# An antibody Fv against a helix-turn-helix protein

An arginine on one of the target's helices stood at the center of this site, met by acidic, aromatic and basic residues of the antibody. The target was a helix-turn-helix domain protein from Actinomycetes, possibly a single domain of it. All structures and binding outcomes here were computed, and none came from an assay.

Target sequence: MDTRITPAVVPERHLYRIPEAIRLLSMSRSVIYEQIRAGRLATVKQGRTRLVPAIAINQYVELLMSESGGSYGEAA

Starting Fv: VH: QVQLVQSGAEVKKPGASVKVSCKASGYTFTNYEDSWVRQAPGQGLEWMGWIFFDDGVTSYNQKLQGRVTMTTDTSTSTAYMELRSLRSDDTAVYYCARRPLRSGTRKEYWGQGTLVTVSS VL: DIVMTQSPDSLAVSLGERATINCKSSQSFSDSGPQRKLVTWYQQKPGQPPKLLIYWLSKRASGVPDRFSGSGSGTDFTLTISSLQAEDVAVYYCQSDRDMQVTFGQGTKLEIK

Predicted structure:
Amino acid sequence: MDTRITPAVVPERHLYRIPEAIRLLSMSRSVIYEQIRAGRLATVKQGRTRLVPAIAINQYVELLMSESGGSYGEAA
Amino acid sequence: QVQLVQSGAEVKKPGASVKVSCKASGYTFTNYEDSWVRQAPGQGLEWMGWIFFDDGVTSYNQKLQGRVTMTTDTSTSTAYMELRSLRSDDTAVYYCARRPLRSGTRKEYWGQGTLVTVSS
Amino acid sequence: DIVMTQSPDSLAVSLGERATINCKSSQSFSDSGPQRKLVTWYQQKPGQPPKLLIYWLSKRASGVPDRFSGSGSGTDFTLTISSLQAEDVAVYYCQSDRDMQVTFGQGTKLEIK
């Protein structure tokens, strides 16, 4: 009898609006625009709406880890 | 290759307004910031503001807020900077700069400048 | 607003020698961590628009020779040219970008001695 329960995979969002990205990255509106303008956080446009791709959030976190103490994987 | 072409030199009287245009040639761009920087004769650089293409998110130099308005026209790849209530100390070369809002190596493109002279 | 103060206002350096230009901010960047050390250096030659040299404190822009380097922490930032070339004669500006405000230093004129 298989006692393992496979939970339903909840799809992650691929695109976030700016207020959502602010919450996910724990930053202010002024800081997120600062980082977008600096070229450190990528965005895309869907019509007139600016969105932050999930991959851009991951890349930004990797950049922060690199700057804080070395390459990815050394933080432990 | 991107080239920014600014509108021509202008002579204005105090109290007037000026609107300088900055058009990208060669390519159409949609995910860019346009920034404006001015330089009075013999002086340093002064930032005026930036605007995101399309969605119009802006920030203006607080010393100039209330007199400056920036707009964009995505269909022509053109940005505009309007400075109102001109004074003689607004005489300067006005530069536009444009850069992509994407991650990676930072690139930016500059117009050749627009001389605005404010005199009686 | 942050004030960026450069020193010296001008300097003359012999070809092949090291040139050092300093920039001091009115507020410390140390409380912001490395992600917000958004200090930029520009080069401007007579009759030309500014040219991006260094961004994110220390990263060279594309096509900028490796004799140019940026460094600093807290309130003190430095542009260094390790071996001055004739083509480096220009005015150099530091810039901060913080809290949706952009501020330039007053500029430093670099000449060949």
């Amino acid at each position: 009898m298989d006692t393992r329960i496979t939970p339903a995979v909840v799809p992650e969002r691929h695109l976030y609006r700016i207020p959502e990205a602010i919450r996910l990255l724990s930053m202010s509106r002024s800081v997120i625009y600062e980082q977008i303008r600096a070229g450190r956080l990528a965005t895309v446009k869907q019509g007139r709406t600016r969105l932050v791709p999930a991959i851009a959030i991951n890349q930004y976190v990797e950049l922060l880890m690199s700057e804080s103490g070395g390459s990815y994987g050394e933080a432990a | 290759q991107v080239q920014l072409v600014q509108s021509g030199a202008e002579v204005k009287k105090p109290g007037a307004s000026v609107k300088v245009s900055c058009k990208a040639s060669g390519y159409t761009f949609t995910n860019y910031e346009d920034s404006w920087v001015r330089q009075a004769p013999g002086q340093g650089l002064e930032w005026m503001g930036w605007i995101f293409f399309d969605d119009g998110v802006t920030s203006y130099n607080q010393k100039l807020q209330g007199r400056v308005t920036m707009t964009t026209d995505t269909s022509t790849s053109t940005a505009y900077m309007e400075l109102r209530s001109l004074r003689s100390d607004d005489t300067a070369v006005y530069y536009c700069a444009r850069r992509p809002l994407r991650s990676g190596t930072r690139k930016e493109y500059w117009g050749q400048g627009t001389l605005v002279t404010v005199s009686s | 607003d942050i004030v960026m103060t450069q020193s010296p206002d001008s300097l003359a350096v012999s070809l092949g020698e090291r040139a050092t230009i300093n920039c001091k901010s009115s507020q410390s960047f140390s409380d912001s961590g490395p992600q917000r050390k958004l200090v930029t250096w520009y080069q401007q030659k007579p009759g030309q628009p500014p040219k991006l040299l260094i961004y994110w404190l220390s990263k060279r822009a594309s096509g900028v020779p490796d004799r140019f380097s940026g460094s600093g922490s807290g309130t003190d930032f430095t542009l260094t040219i390790s071996s001055l070339q004739a083509e480096d004669v220009a005015v150099y500006y530091c810039q901060s970008d913080r809290d949706m405000q952009v501020t330039f230093g007053q500029g430093t004129k670099l000449e060949i001695k």

Binder residues are marked VH or VL, and numbering is sequential along each chain. The arginine, target Arg37, shared its helix with Tyr33, Glu34, Ile36 and Ala38, while target Lys45, Arg48 and Arg50 formed a basic patch nearby.

## Glutamate in place of VL Leu38

VL Leu38, in CDR-L1, rested against target Glu34 and Ala38. The sequence containing glutamate here was predicted to bind more loosely than the start. The new side chain only grazed Ala38, probably trading a nonpolar contact for an unwelcome negative charge near Glu34. The start remained the running best.

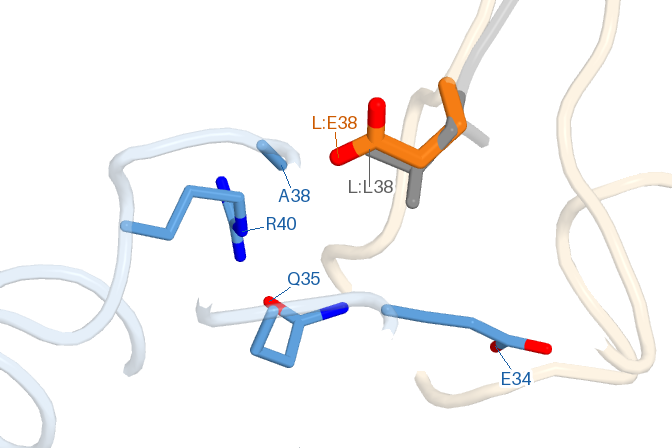
Glutamate (orange) in place of VL Leu38 (gray), with target Glu34, Gln35, Ala38 and Arg40 in blue. The close-ups each come from a single predicted structure, whose polar contacts are dashed; the text goes by what most predictions agree on, which may be fewer bonds.

## Lysine in place of VH Glu33

VH Glu33, in CDR-H1, lay against target Arg37 and formed a salt bridge with it. Lysine was computed to be a strongly affinity-reducing swap and was dropped. The mutant could not be placed reliably on the target, so repulsion between lysine and Arg37 was only an inference from their charges.

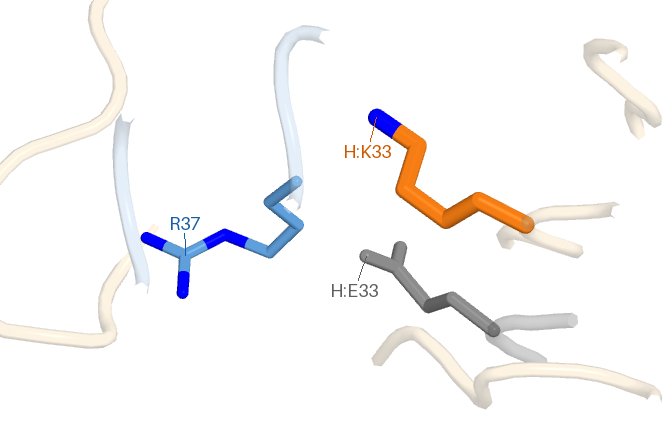
Lysine in place of VH Glu33, with target Arg37.

## Glutamate in place of VL Asp97

VL Asp97, in CDR-L3, also paired its charge with target Arg37. Carrying glutamate, the modeled complex appeared more stable than the running best. The longer side chain kept the salt bridge and reached target Glu34, while VL Pro34 gained contact with target Gln35, and VL Lys37 with target Arg40. The added contact may have outweighed the like charge of Glu34. This mutant became the running best.

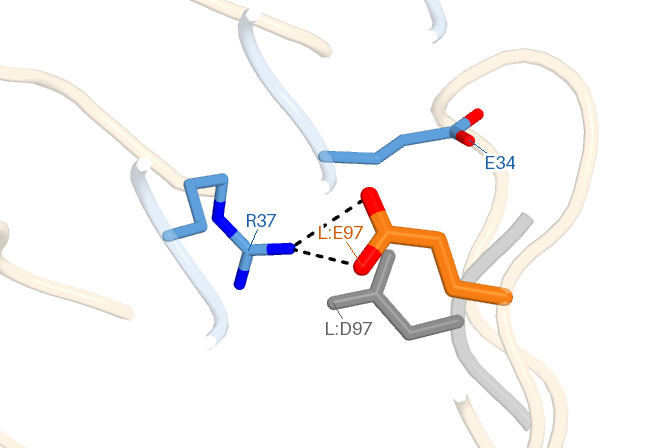
Glutamate in place of VL Asp97, with target Glu34 and Arg37.

## Glutamine in place of VH Gly104

Consider glutamine at VH Gly104, a CDR-H3 residue that just brushed target Gly39. It left predicted binding about the same and was not kept. Glutamine found no lasting partner. VH Arg106 gained contact with target Ala38 as VL Trp56 lost target Gly39, shifts that may have canceled.

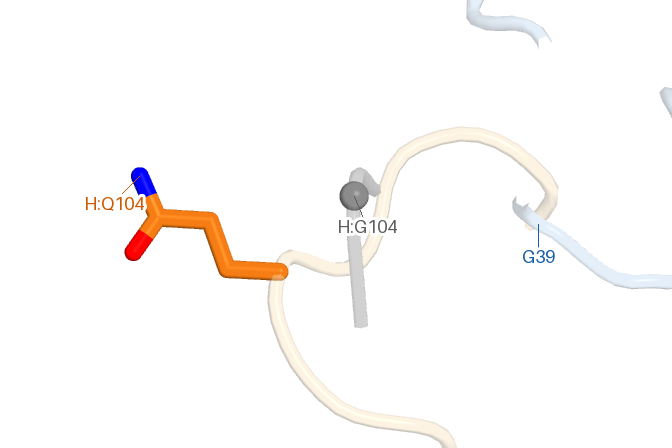
Glutamine in place of VH Gly104, with target Gly39.

## Valine in place of VH Gly104

Valine next replaced the same glycine beside target Gly39. When this swap was modeled, the stability of the complex was essentially unaffected, and glycine stayed. Like glutamine, valine made no persistent contact, suggesting that side chains here had little target surface to engage.

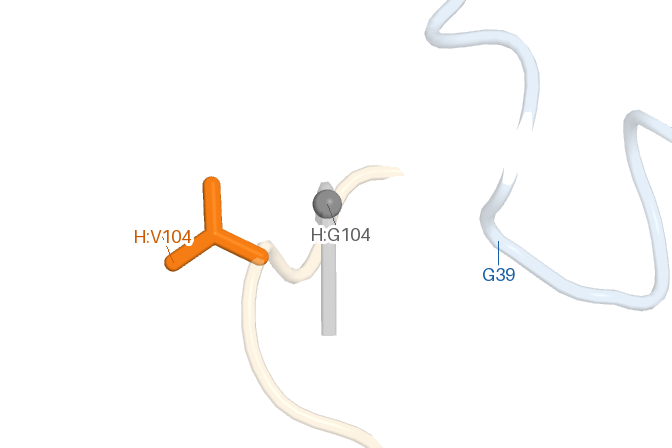
Valine in place of VH Gly104, with target Gly39.

## Leucine in place of VH Val57

VH Val57, in CDR-H2, leaned on target Tyr33. Leucine seemed not to matter for predicted binding and was set aside. It met the same ring, although VH Phe52 lost touch with target Ile36. Either aliphatic residue apparently sufficed to cover the tyrosine.

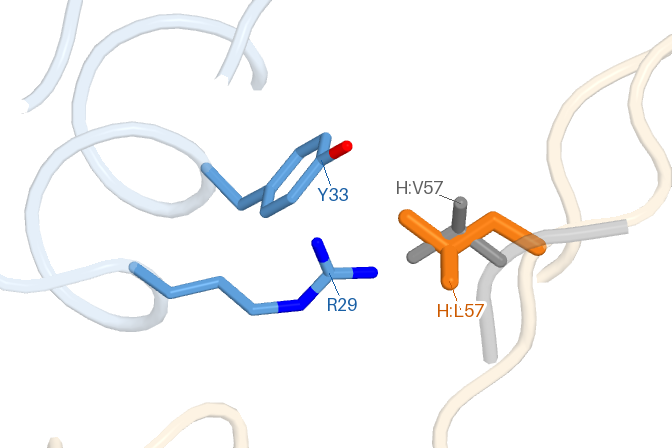
Leucine in place of VH Val57, with target Arg29 and Tyr33.

## Tryptophan in place of VL Glu97

VL Glu97 bridged to target Arg37 and touched target Glu34. The sequence containing tryptophan was predicted to bind about as tightly, so glutamate stayed. The indole lay across target Glu34, Arg37 and Ala38, and VH Arg106 gained hydrogen bonds to the target backbone. Broader contact probably made up for the missing salt bridge.

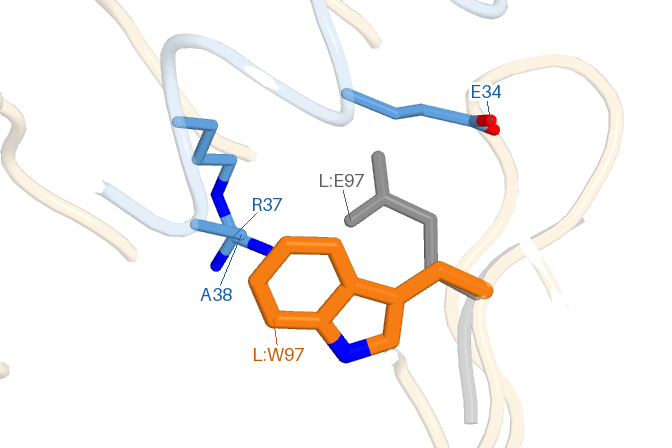
Tryptophan in place of VL Glu97, with target Glu34, Arg37 and Ala38.

## Valine in place of VL Leu38

In the running best, VL Leu38 sat against target Glu34. Valine was an affinity-neutral swap in the calculation and was not adopted. It only skimmed target Glu34, Gln35 and Ala38. Since close contact here seemed dispensable, the earlier glutamate had more likely suffered from its charge.

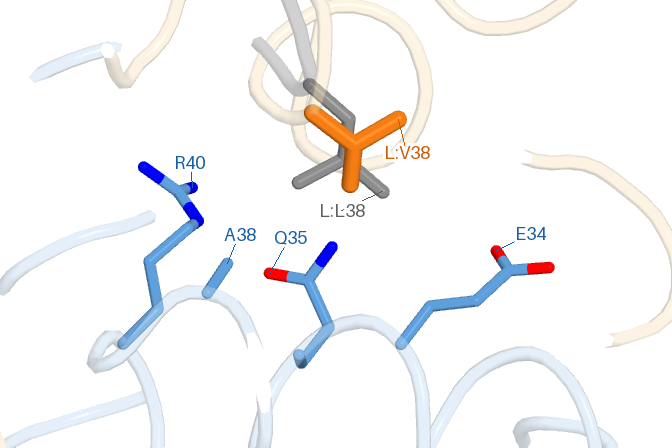
Valine in place of VL Leu38, with target Glu34, Gln35, Ala38 and Arg40.

## Asparagine in place of VH Glu33

VH Glu33 still held its salt bridge to target Arg37. With asparagine there, the computed complex appeared more stable than the running best. The amide lay against Arg37 and hydrogen-bonded to it, VH Ser35 gained a hydrogen bond to the same arginine, and VH Asp54 settled against target Arg48.

With VL Glu97 already supplying a countercharge, a shorter neutral acceptor may have let the arginine reach a better set of partners. Lysine, long and positive, could have offered no such arrangement. The asparagine mutant became the running best.

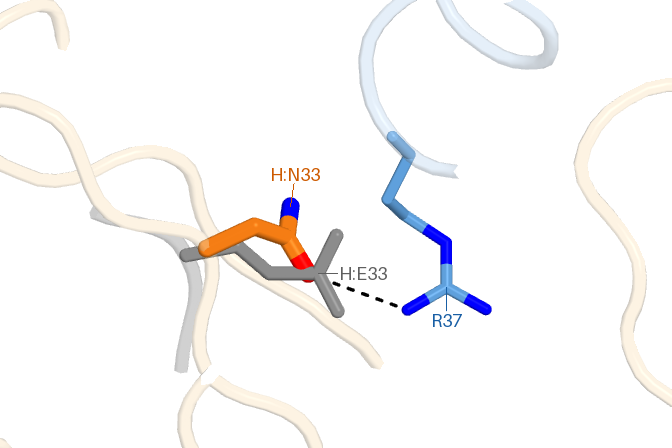
Asparagine in place of VH Glu33, with target Arg37.

## Arginine in place of VL Gln35

Take next VL Gln35, in CDR-L1, which touched target Val31 and hydrogen-bonded to target Glu34. Arginine did not appreciably change predicted binding and was not retained. It kept the Val31 contact, formed a salt bridge with Glu34 and hydrogen-bonded to target Ser30. The cost of desolvating and ordering a long side chain may have absorbed those gains.

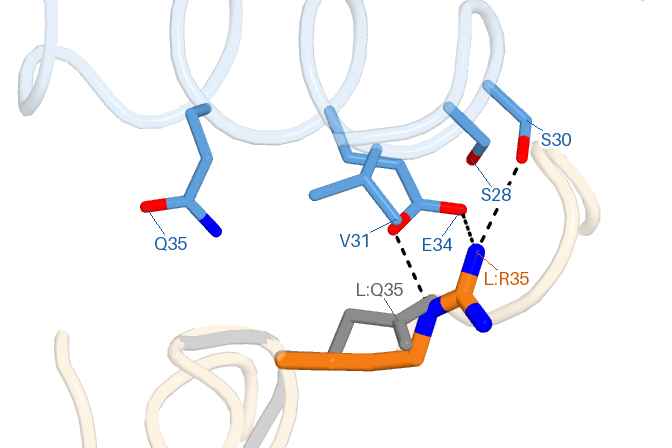
Arginine in place of VL Gln35, with target Ser30, Val31 and Glu34.

## Glycine in place of VH Asp54

VH Asp54, in CDR-H2, formed salt bridges with target Lys45 and Arg48. When glycine was modeled, the complex was about as stable as before, and aspartate stayed. Glycine scarcely reached either residue. Perhaps those ion pairs were exposed to water and contributed little net energy.

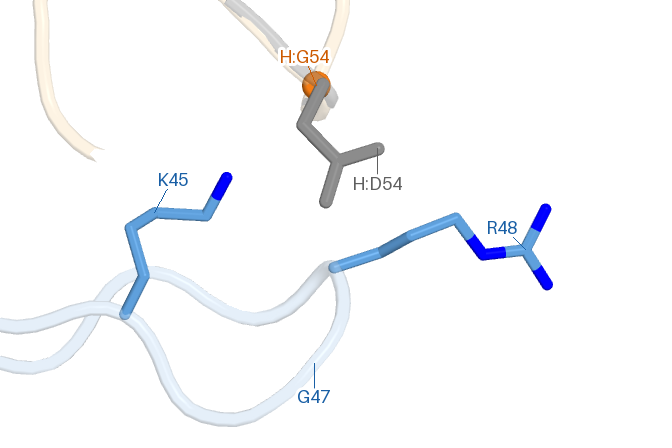
Glycine in place of VH Asp54, with target Lys45, Gly47 and Arg48.

## Proline in place of VH Leu101

VH Leu101, in CDR-H3, made a hydrophobic contact with target Ile36. Proline seemed to hurt predicted binding and was discarded. It had no stable hold on the target, and VH Asp54 lost its bridge to target Arg48, although VH Asn31 gained a hydrogen bond to target Thr43. The lost nonpolar contact, or proline's constraint on the loop, could explain the decline.

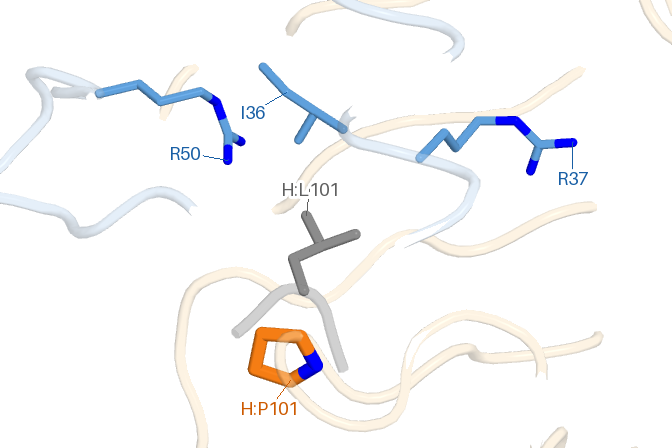
Proline in place of VH Leu101, with target Ile36, Arg37 and Arg50.

## Glutamate in place of VH Trp50

VH Trp50, in CDR-H2, lay against target Arg37. The sequence containing glutamate was predicted to bind far more loosely and was rejected. Glutamate touched Arg37 and formed a salt bridge, but VH Asn33 and VH Ser35 lost their hydrogen bonds to it, and the backbone of VH Phe53 lost its bond to target Lys45. The indole had probably positioned the arginine among its partners, which another charge could not do.

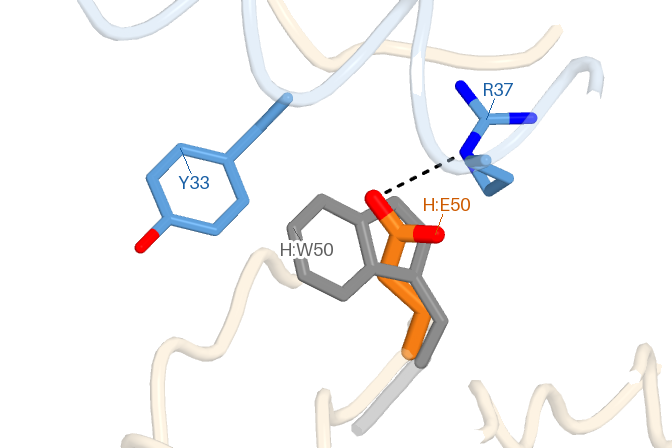
Glutamate in place of VH Trp50, with target Tyr33 and Arg37.

## Proline in place of VH Ser103

VH Ser103, in CDR-H3, made only glancing contact with target Gly39. Proline was computed to be affinity-neutral and was not carried forward. Its ring met target Ala42. Unlike VH Leu101, this serine apparently had little to lose.

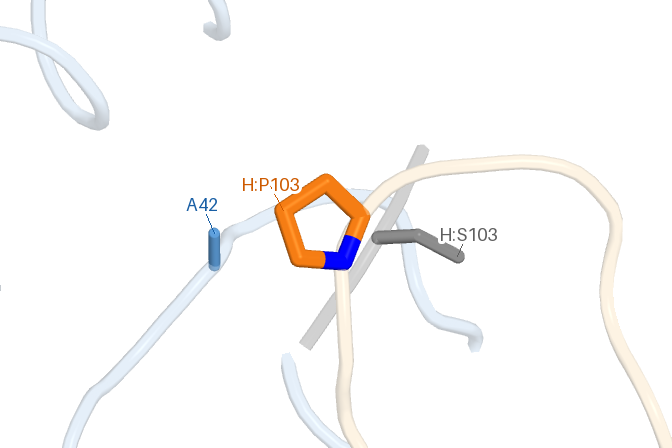
Proline in place of VH Ser103, with target Ala42.

## Tyrosine in place of VL Arg98

VL Arg98, in CDR-L3, hardly reached target Glu34. Carrying tyrosine, the modeled complex appeared as stable as the running best, which stood. Tyrosine was similarly remote, although VL Gln35 gained contact with Glu34. The position was probably too peripheral to distinguish the two side chains.

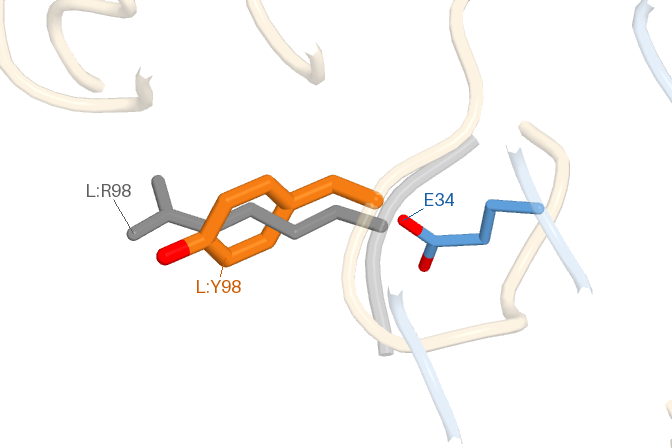
Tyrosine in place of VL Arg98, with target Glu34.

## Asparagine in place of VL Met100

Consider VL Met100, in CDR-L3, which touched target Ser30 and Glu34 and bonded to the latter through its own backbone. Asparagine made no real difference to predicted binding, and methionine stayed. The Ser30 contact and the backbone hydrogen bond survived, suggesting that neither required methionine.

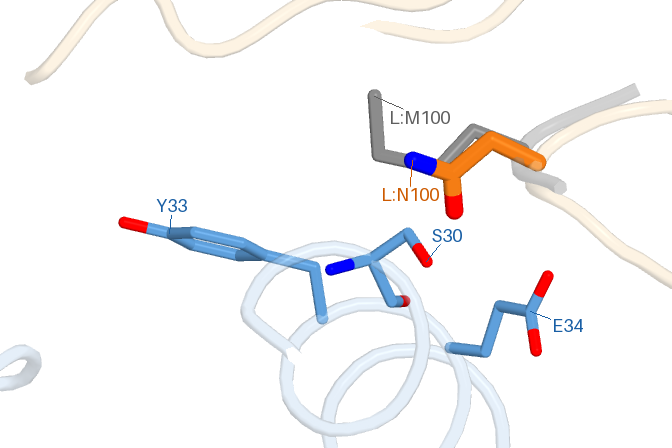
Asparagine in place of VL Met100, with target Ser30, Tyr33 and Glu34.

## Tyrosine in place of VH Arg106

VH Arg106, in CDR-H3, lightly brushed target Ala38. When tyrosine was modeled, the complex was neither clearly stabilized nor destabilized, and arginine stayed. The ring settled against Ala38, but so small a partner presumably offered little surface to bury.

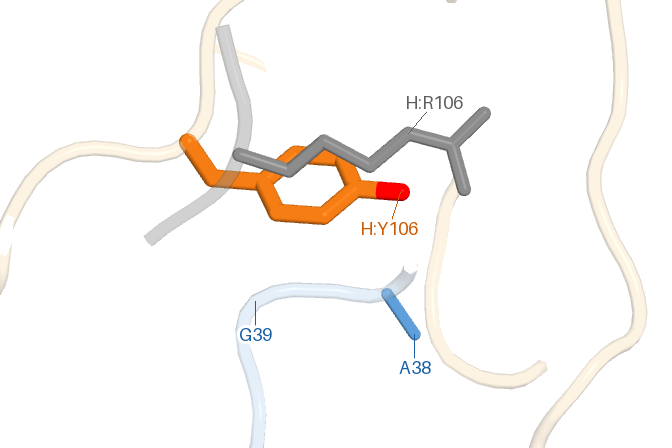
Tyrosine in place of VH Arg106, with target Ala38 and Gly39.

## The resulting design

The best design overall carried glutamate in place of VL Asp97 and asparagine in place of VH Glu33. It was predicted to bind far better than the start, and its interface was modeled with confidence.

Final Fv: VH: QVQLVQSGAEVKKPGASVKVSCKASGYTFTNYNDSWVRQAPGQGLEWMGWIFFDDGVTSYNQKLQGRVTMTTDTSTSTAYMELRSLRSDDTAVYYCARRPLRSGTRKEYWGQGTLVTVSS VL: DIVMTQSPDSLAVSLGERATINCKSSQSFSDSGPQRKLVTWYQQKPGQPPKLLIYWLSKRASGVPDRFSGSGSGTDFTLTISSLQAEDVAVYYCQSERDMQVTFGQGTKLEIK

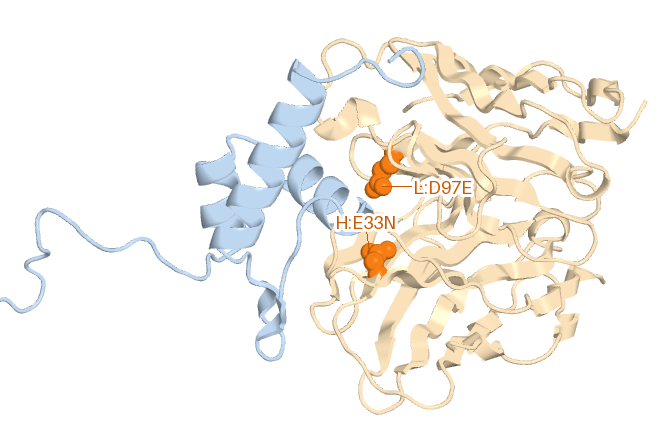
The whole final complex, with the target pale blue, the binder pale orange, and VH Asn33 and VL Glu97 as orange spheres.

## What the target wanted from a binder

The predictions favored a fitted enclosure for target Arg37: an aromatic wall at VH Trp50, neutral hydrogen-bond partners at VH Asn33 and VH Ser35, and a side chain at VL position 97, glutamate or tryptophan, long enough to reach target Glu34 as well. They also favored a hydrophobic contact from VH Leu101 to target Ile36. VH Phe52 spanned target Tyr33, Ile36, Arg37 and Arg50, but was never varied.

The edges were tolerant, and adding or removing salt bridges there changed predicted binding little. The swaps to avoid were lysine at VH position 33, an acid in place of VH Trp50 or VL Leu38, and proline in place of VH Leu101. Around the arginine, shape and hydrogen bonding appeared to count for more than additional negative charge.